# A nanobody against an Oceanospirillales ferredoxin

An aspartate flanked by an isoleucine and a tyrosine marked this site on a ferredoxin from Oceanospirillales, offering a negative charge beside a hydrophobic surface. The binder was a 124-residue nanobody. All structures and outcomes here came from computational prediction, and none was tested by experiment.

Target sequence: MSLQLSQTPQPGELQLHPERTLLQTLQQAGHPWREACRNGVCGICACKLLVGTIDYKTHLPRGLNQLELDEGLILPCIAYPTSQHMQLDTPRYPK

Starting nanobody: QVKLEESGGGLVQAGGSLRLSCAASERTVSTRAMAWFRQAPGAEREFVAVINPSGRLTYYADSVKGRFTISRDNAKVTVYLQMNNLKREDTAVYFCAVSRYPYKTSLERNYDYWGQGTQVTVSS

Predicted starting complex, target first:
Amino acid sequence: MSLQLSQTPQPGELQLHPERTLLQTLQQAGHPWREACRNGVCGICACKLLVGTIDYKTHLPRGLNQLELDEGLILPCIAYPTSQHMQLDTPRYPK
Amino acid sequence: QVKLEESGGGLVQAGGSLRLSCAASERTVSTRAMAWFRQAPGAEREFVAVINPSGRLTYYADSVKGRFTISRDNAKVTVYLQMNNLKREDTAVYFCAVSRYPYKTSLERNYDYWGQGTQVTVSS
Repeated sequence: MSLQLSQTPQPGELQLHPERTLLQTLQQAGHPWREACRNGVCGICACKLLVGTIDYKTHLPRGLNQLELDEGLILPCIAYPTSQHMQLDTPRYPK
Repeated sequence: QVKLEESGGGLVQAGGSLRLSCAASERTVSTRAMAWFRQAPGAEREFVAVINPSGRLTYYADSVKGRFTISRDNAKVTVYLQMNNLKREDTAVYFCAVSRYPYKTSLERNYDYWGQGTQVTVSS
């Protein structure tokens, strides 16, 4: 499982794990990513999922409304990867 | 309770095309992700493609990417799978499914409702 970011200074793939959230993978790789609640309520970690599929497991993405979900926005703080290939856009709320 | 009815399966020669359809009984399906899965003889059921509620966002398994196209018509509450350049390994029972969620997911357990399946057989 691999993750690409759409606008990074250095192109490269991050290794995904099905038991880690996307946010955990991003932070462990040193990418600055805003967060607050870490439970899907606030929406601060939001970004667009350009390629791939996810699972929120036991959480609900309450920080995203129906239009945002339809647009392809996800919450990396509670999202787990379920596809072999993933690509995220830049954070909706940059640092 | 949602009922799903697949159609369009059959026998086709390698290199050929088929279009599968799956009609849903409930209007509420239009707010949920829909997907196709398939099961070959002796194999586990596998993800093929998923489409979000508006039909704008899709994802495909590597084995079908570039050959298959998922689409939906929310007025008819129907999902389609256009299968081109069919190969022998595409032979399977194809199931349409409706997720409990609006987001794209390839996990079988996130799908509440399943059709009975339609057989696709690709001959050489």

Residues are numbered sequentially along each chain, without an antibody numbering scheme. At the start, the binder's CDR3 lay along the target loop from Gly52 to Tyr56 and reached Thr82. Its CDR2 met the same loop and the target's helical Asp70.

## The CDR2 contacts and the central loop

In step 1, the sequence containing V50L, P53V, Y59H and P102A was predicted to bind about as tightly as the starting design. In CDR2, His59 still lay against the target's Gly52 and Thr53 but lost the tyrosine's packing on Val51 and Ser83, while Val53 gained packing and a backbone hydrogen bond with the target's Asp70. Leu50 and Ala102 only grazed the target. Gains may have offset losses, and the starting design stayed the running best.

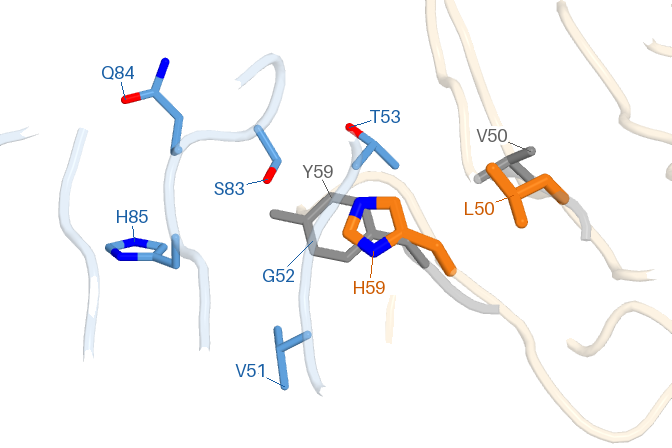
Y59H and V50L near target Val51, Gly52, Thr53 and Ser83, with old side chains gray, new ones orange and target residues blue. Dashes in these pictures mark polar contacts in a single prediction; some don't hold up in repeat predictions, and the text doesn't count them.

Introduced in step 2, L107Q was a neutral change for predicted binding and was not kept. Glutamine rested on the target's Asp55 and Thr82 as leucine had, suggesting that this CDR3 position did not need a purely hydrophobic side chain.

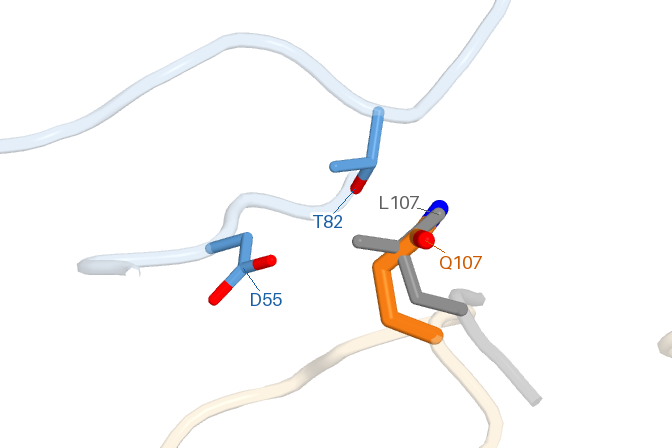
L107Q beside target Asp55 and Thr82.

When Y103Q was introduced in step 3, predicted binding declined. The CDR3 tyrosine had covered the target's Ile54, Asp55 and Tyr56 and hydrogen-bonded to the Tyr56 backbone. Glutamine still touched Ile54 and Tyr56 but turned toward the target's Leu73 and Ile74. A flexible amide probably covered this hydrophobic patch less well than a ring.

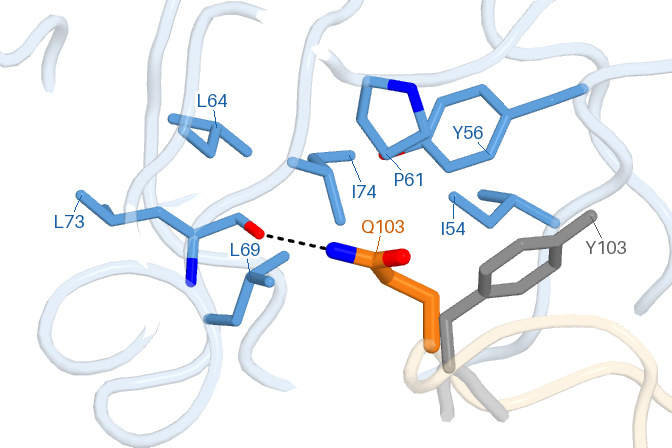
Y103Q among target Ile54, Tyr56, Leu73 and Ile74.

The Y59N and T105I substitutions of step 4 severely compromised predicted affinity, leaving no reliable model of the complex. They removed both the ring over the target's Val51 to Thr53 and the CDR3 hydroxyl that had bonded to the Ile54 backbone. Either loss could have been responsible.

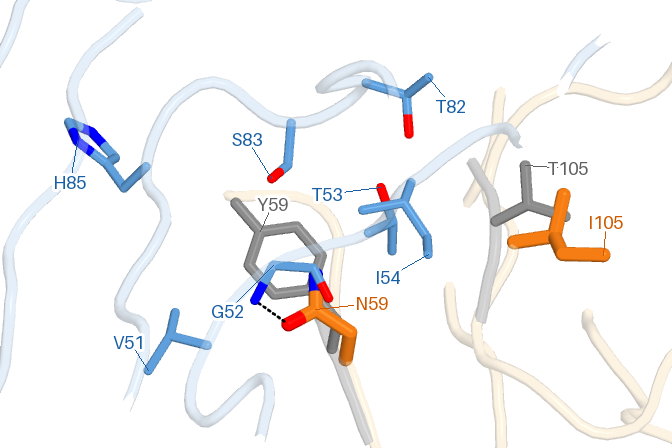
Y59N and T105I near target Val51, Gly52, Thr53 and Ile54.

In step 5, the binder bearing Y59H alone was predicted to underperform the running best. Histidine kept contact with the target's Gly52, Thr53 and Ser83 but no longer reached Val51. The smaller ring may have cost some packing, which the accompanying substitutions in step 1 could have masked.

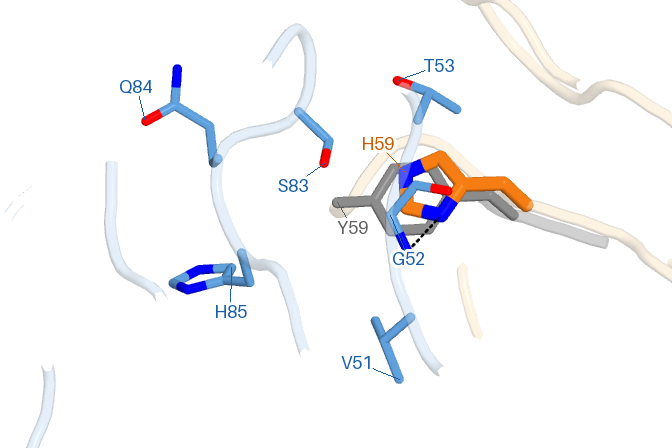
Y59H beside target Val51, Gly52, Thr53 and Ser83.

## Asp70 and the Thr53–Thr82 groove

The step 6 sequence, containing V50T, L57E, Y59A and S106Y, was predicted to bind far more loosely and could not be placed with confidence. Alanine removed the ring at binder position 59, and a bulky tyrosine replaced the serine that had hydrogen-bonded to the target's Thr53 and Thr82. Glu57 also put a negative charge where leucine had skimmed the target's Asp70 and Glu71. The effects could not be separated from one another or from V50T.

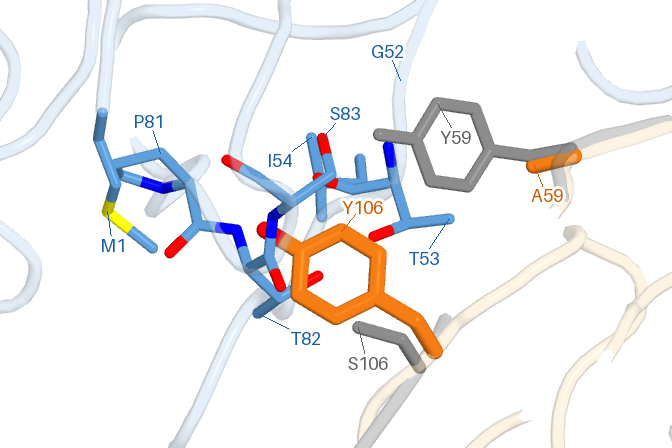
Y59A and S106Y near target Gly52, Thr53, Thr82 and Ser83, with the variant laid onto the earlier design's pose.

Introduced together in step 7, N52A and Y103D were a large setback for predicted binding, and no dependable pose emerged. Alanine could not make the binder asparagine's hydrogen bonds to the side chain and backbone of the target's Asp70. Aspartate at position 103 replaced a ring with a negative charge that might have been repelled by the target's Asp55.

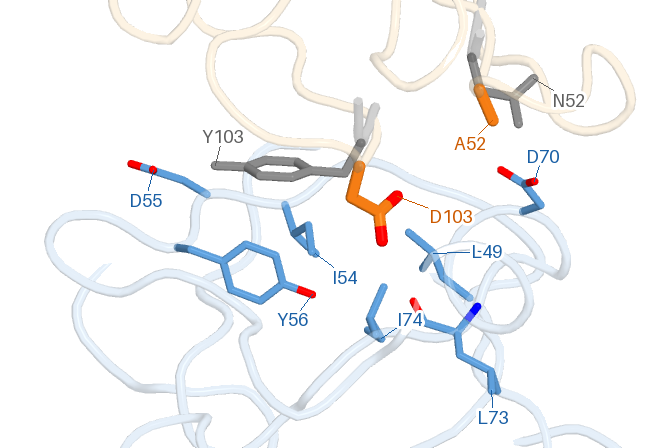
N52A and Y103D near target Ile54, Asp55, Tyr56 and Asp70.

When T105S and S106T were introduced in step 8, predicted binding fell sharply, again without a credible pose. Both CDR3 positions kept a hydroxyl, and in effect only a methyl group moved. The original hydrogen bonds to the target's Ile54, Thr53 and Thr82 may have depended on a close steric fit.

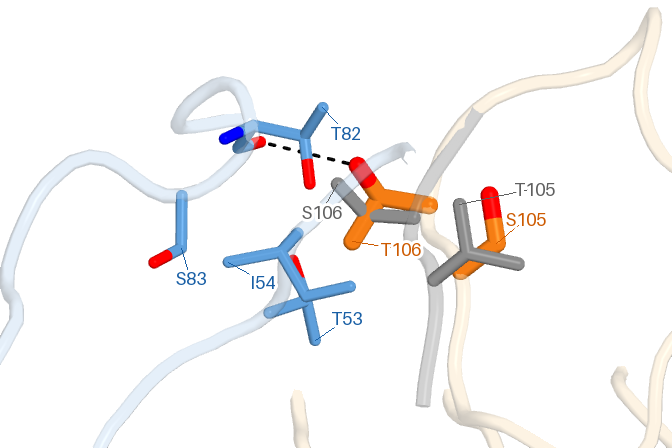
T105S and S106T beside target Thr53, Ile54 and Thr82.

The K104M substitution in step 9 boosted predicted affinity and gave a new running best. Methionine gave up the lysine's hydrogen bond to the target's Gly52 backbone but preserved the main-chain pairing with Ile54. Nearby, the binder's Ser106 shifted its packing from the target's Thr53 to Thr82. The contacts did not clearly explain the gain, though a neutral chain may have been easier to bury than a charged one.

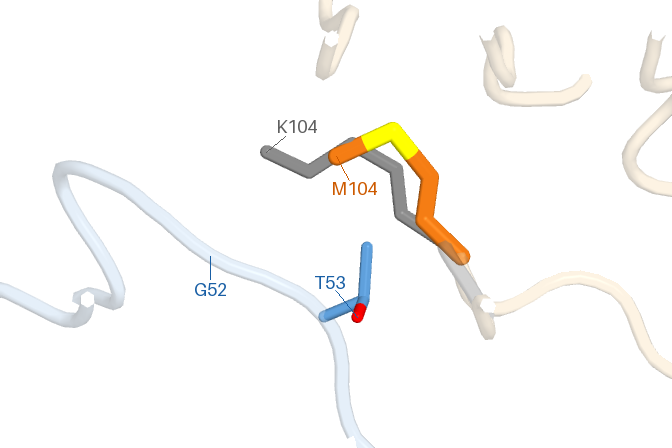
K104M beside target Gly52 and Thr53.

In step 10, the binder bearing R100K, M104P, S106N and N110K was predicted to underperform the running best. Pro104 kept the Ile54 pairing and touched the target's Leu49, Asn106 bonded to both target threonines, and Lys110 turned a hydrogen bond with Asp55 into a salt bridge. Position 100 made no lasting contact before or after. Despite these additions, the binder's Tyr103 lost its bond to the Tyr56 backbone, perhaps because the neighboring proline constrained the loop.

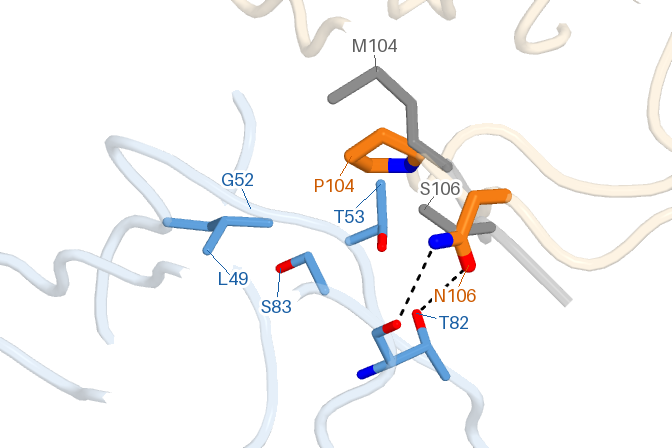
M104P and S106N near target Leu49, Thr53 and Thr82.

## Asp55 and its neighbors

The step 11 sequence, containing L107K and R109S, was predicted to bind more tightly and became the running best, with Met104 retained. The salt bridge to the target's Asp55 moved from Arg109 to Lys107, while Ser109 made no steady contact. Position 107 already rested on that aspartate and may have been a better place for the charge, although neither substitution was tried alone.

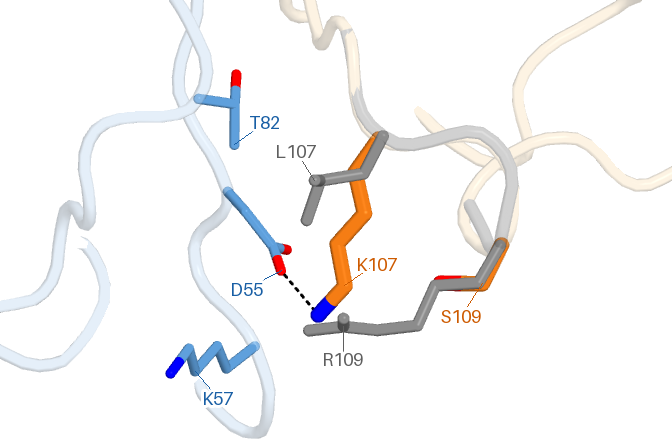
L107K and R109S near target Asp55, Lys57 and Thr82.

Introduced in step 12, S54R, P102S, Y103K and N110S were a major setback for predicted binding, with no trustworthy pose. They replaced the binder serine that bonded to the target's Asp70, a proline near Leu69, the ring over Ile54 and Tyr56, and an asparagine that bonded to Asp55. Added positive charge near the target's aspartates evidently did not compensate.

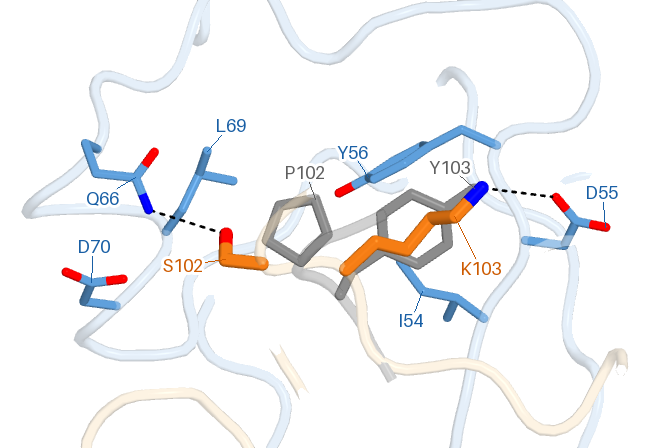
Y103K and P102S near target Ile54, Asp55, Tyr56 and Leu69.

When S106N was introduced alone in step 13, predicted binding declined. Asparagine packed against and hydrogen-bonded to the target's Thr53 and Thr82, a fuller set of local contacts than serine had made. However, the binder's Tyr59 and framework Asp62 lost their bonds to the target's His85, and Tyr103 lost one to Asp55. The larger side chain may have nudged the binder out of position.

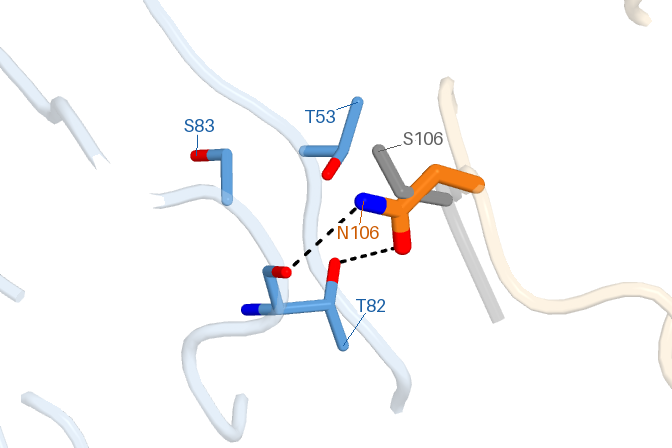
S106N beside target Thr53, Thr82 and Ser83.

The Y103F and S106N substitutions of step 14 greatly compromised predicted affinity. Phenylalanine still packed on the target's Ile54 and Tyr56 but could not hydrogen-bond to Asp55 or the Tyr56 backbone. Asn106 bonded only to Thr82, and the His85 bonds were again lost. Since this was a larger drop than with S106N alone, the missing hydroxyl probably mattered in this setting.

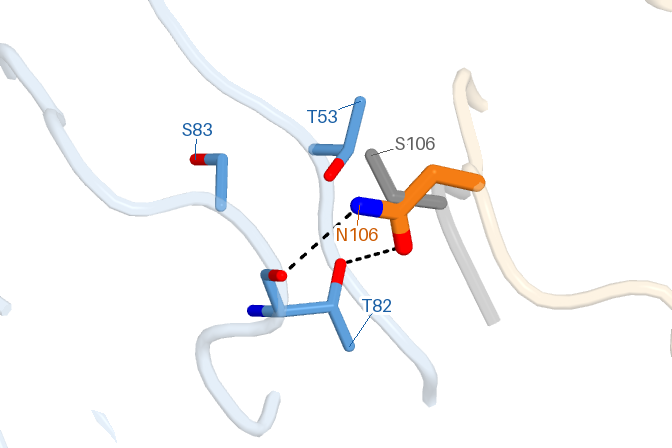
S106N near target Thr53, Thr82 and Ser83.

In step 15, the binder bearing Y103F, S106N, N110Y and Y111F was predicted to outperform the running best, and all four were carried forward. Tyr110 packed on the target's Asp55 and hydrogen-bonded to both Asp55 and the Tyr56 backbone, taking over the partners that Tyr103 had held. Phe103 extended its packing to the target's Pro61, and Asn106 stayed against Thr53 and Thr82, although Lys107 lost its salt bridge. Only N110Y and Y111F separated this design from step 14. Because position 111 had no steady target contact, Tyr110 was the likelier source of the reversal.

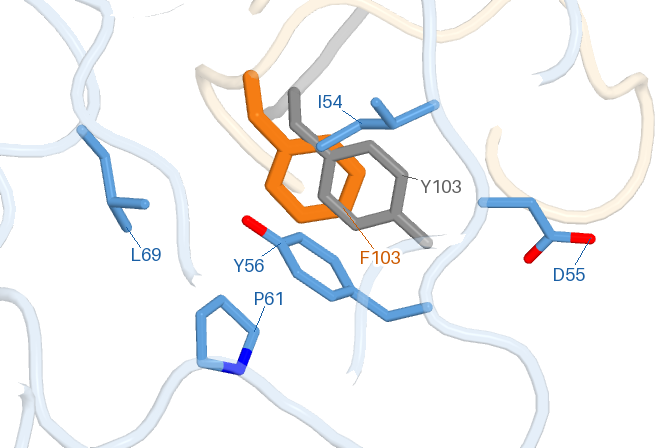
Y103F among target Ile54, Asp55, Tyr56 and Pro61.

## The aromatic contacts along the loop

The step 16 sequence, containing F103Y and M104F, was predicted to bind much more loosely. Tyr103 left the target's Ile54 and Pro61, remaining on Tyr56 and bonding to the Lys57 backbone. Phe104 kept the methionine's contacts with Thr53 and Ile54, but the binder's Tyr110 lost its bond to the Tyr56 backbone. The added bulk may have displaced CDR3.

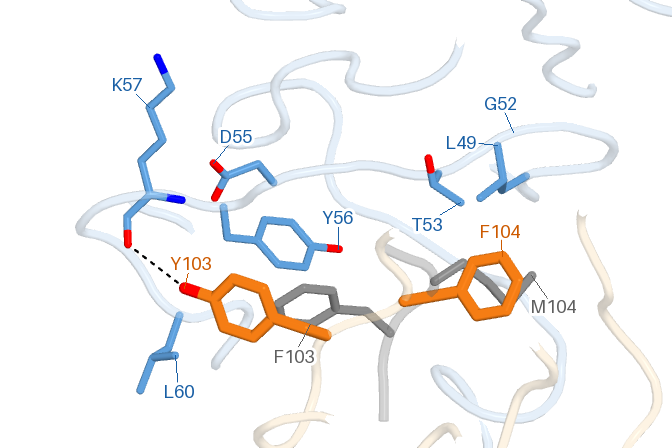
F103Y and M104F near target Thr53, Tyr56 and Lys57, with the old binder laid onto the new pose.

Introduced in step 17, Y110L was a setback for predicted binding. Leucine still packed on the target's Asp55 but could form neither of the tyrosine's hydrogen bonds, and the binder's Phe103 slipped off Pro61. Hydrophobic bulk alone appeared insufficient here.

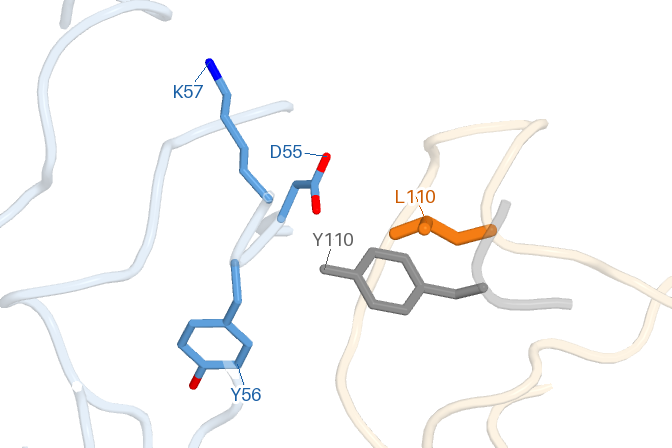
Y110L beside target Asp55, Tyr56 and Lys57.

When F103Y was introduced alone in step 18, predicted binding declined, though less than in step 16. Tyrosine regained its bond to the target's Tyr56 backbone but lost Pro61, while the binder's Thr31 and Tyr101 lost their contacts with Gln66 and Leu60. With Tyr110 already serving that backbone, another hydroxyl may have been redundant and harder to fit.

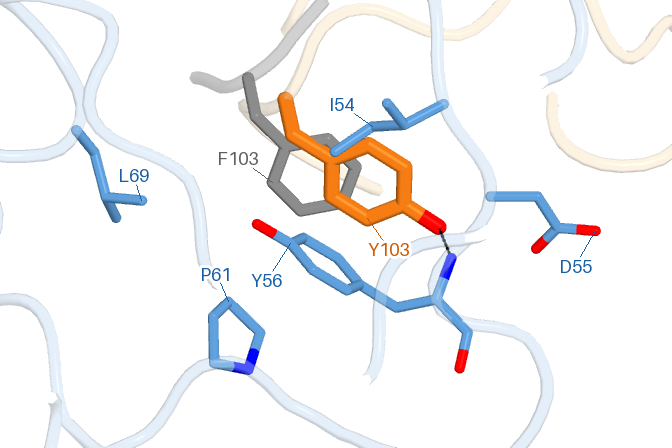
F103Y among target Ile54, Asp55, Tyr56 and Pro61.

The Y59H substitution in step 19 left predicted affinity about unchanged and was not kept. Histidine lost packing on the target's Val51 and the bond to the His85 backbone, while holding Gly52, Thr53 and Ser83. It had cost more in step 5, so the remodeled CDR3 may have made this edge less important.

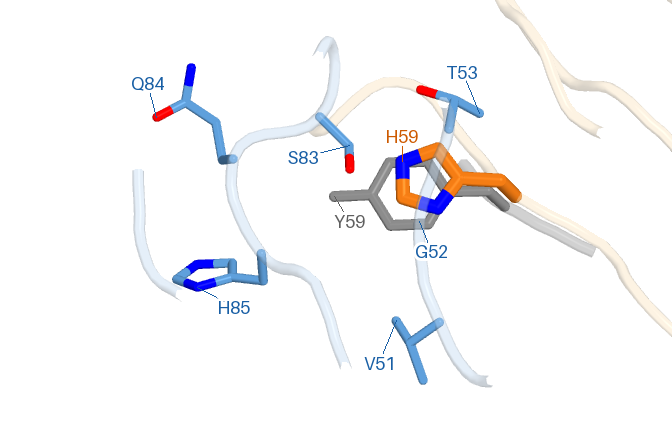
Y59H near target Val51, Gly52, Thr53, Ser83 and His85.

## The whole interface

The best design was that of step 15, carrying Y103F, K104M, S106N, L107K, R109S, N110Y and Y111F, all in CDR3. It was predicted to bind far better than the start, with a confidently modelled interface.

Final nanobody: QVKLEESGGGLVQAGGSLRLSCAASERTVSTRAMAWFRQAPGAEREFVAVINPSGRLTYYADSVKGRFTISRDNAKVTVYLQMNNLKREDTAVYFCAVSRYPFMTNKESYFDYWGQGTQVTVSS

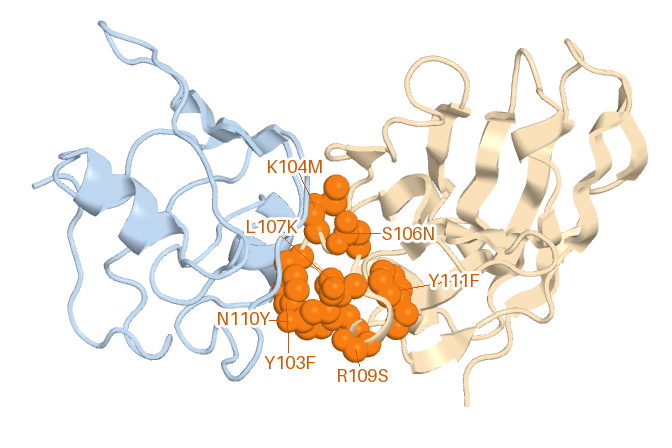
The final complex, with the target pale blue, the binder pale orange and the side chains that differ from the start shown as orange spheres.

The predictions favored a CDR3 fitted closely to the target's Thr53 to Tyr56. Binder position 103 called for an aromatic ring over Ile54 and Tyr56. Phenylalanine was preferred there once Tyr110 supplied the hydrogen bonds to Asp55 and the Tyr56 backbone. Methionine suited position 104, whose main chain paired with Ile54, and Thr105 bonded to the same target residue. Position 106 favored a small polar side chain against Thr53 and Thr82, with asparagine succeeding only alongside the step 15 substitutions. Lysine fitted position 107, although its salt bridge did not persist.

In CDR2, the favored designs kept Asn52 and Ser54 against the target's Asp70 and a ring at position 59 over Gly52 and Thr53, with tyrosine the safer choice. The predictions argued against non-aromatic residues at 103, leucine at 110, and removing the 103 hydroxyl without another partner for Asp55 and Tyr56. Proline or phenylalanine at 104, tyrosine at 106 and changes to Thr105 appeared only in combinations that fared worse, so they were suspect without being individually ruled out.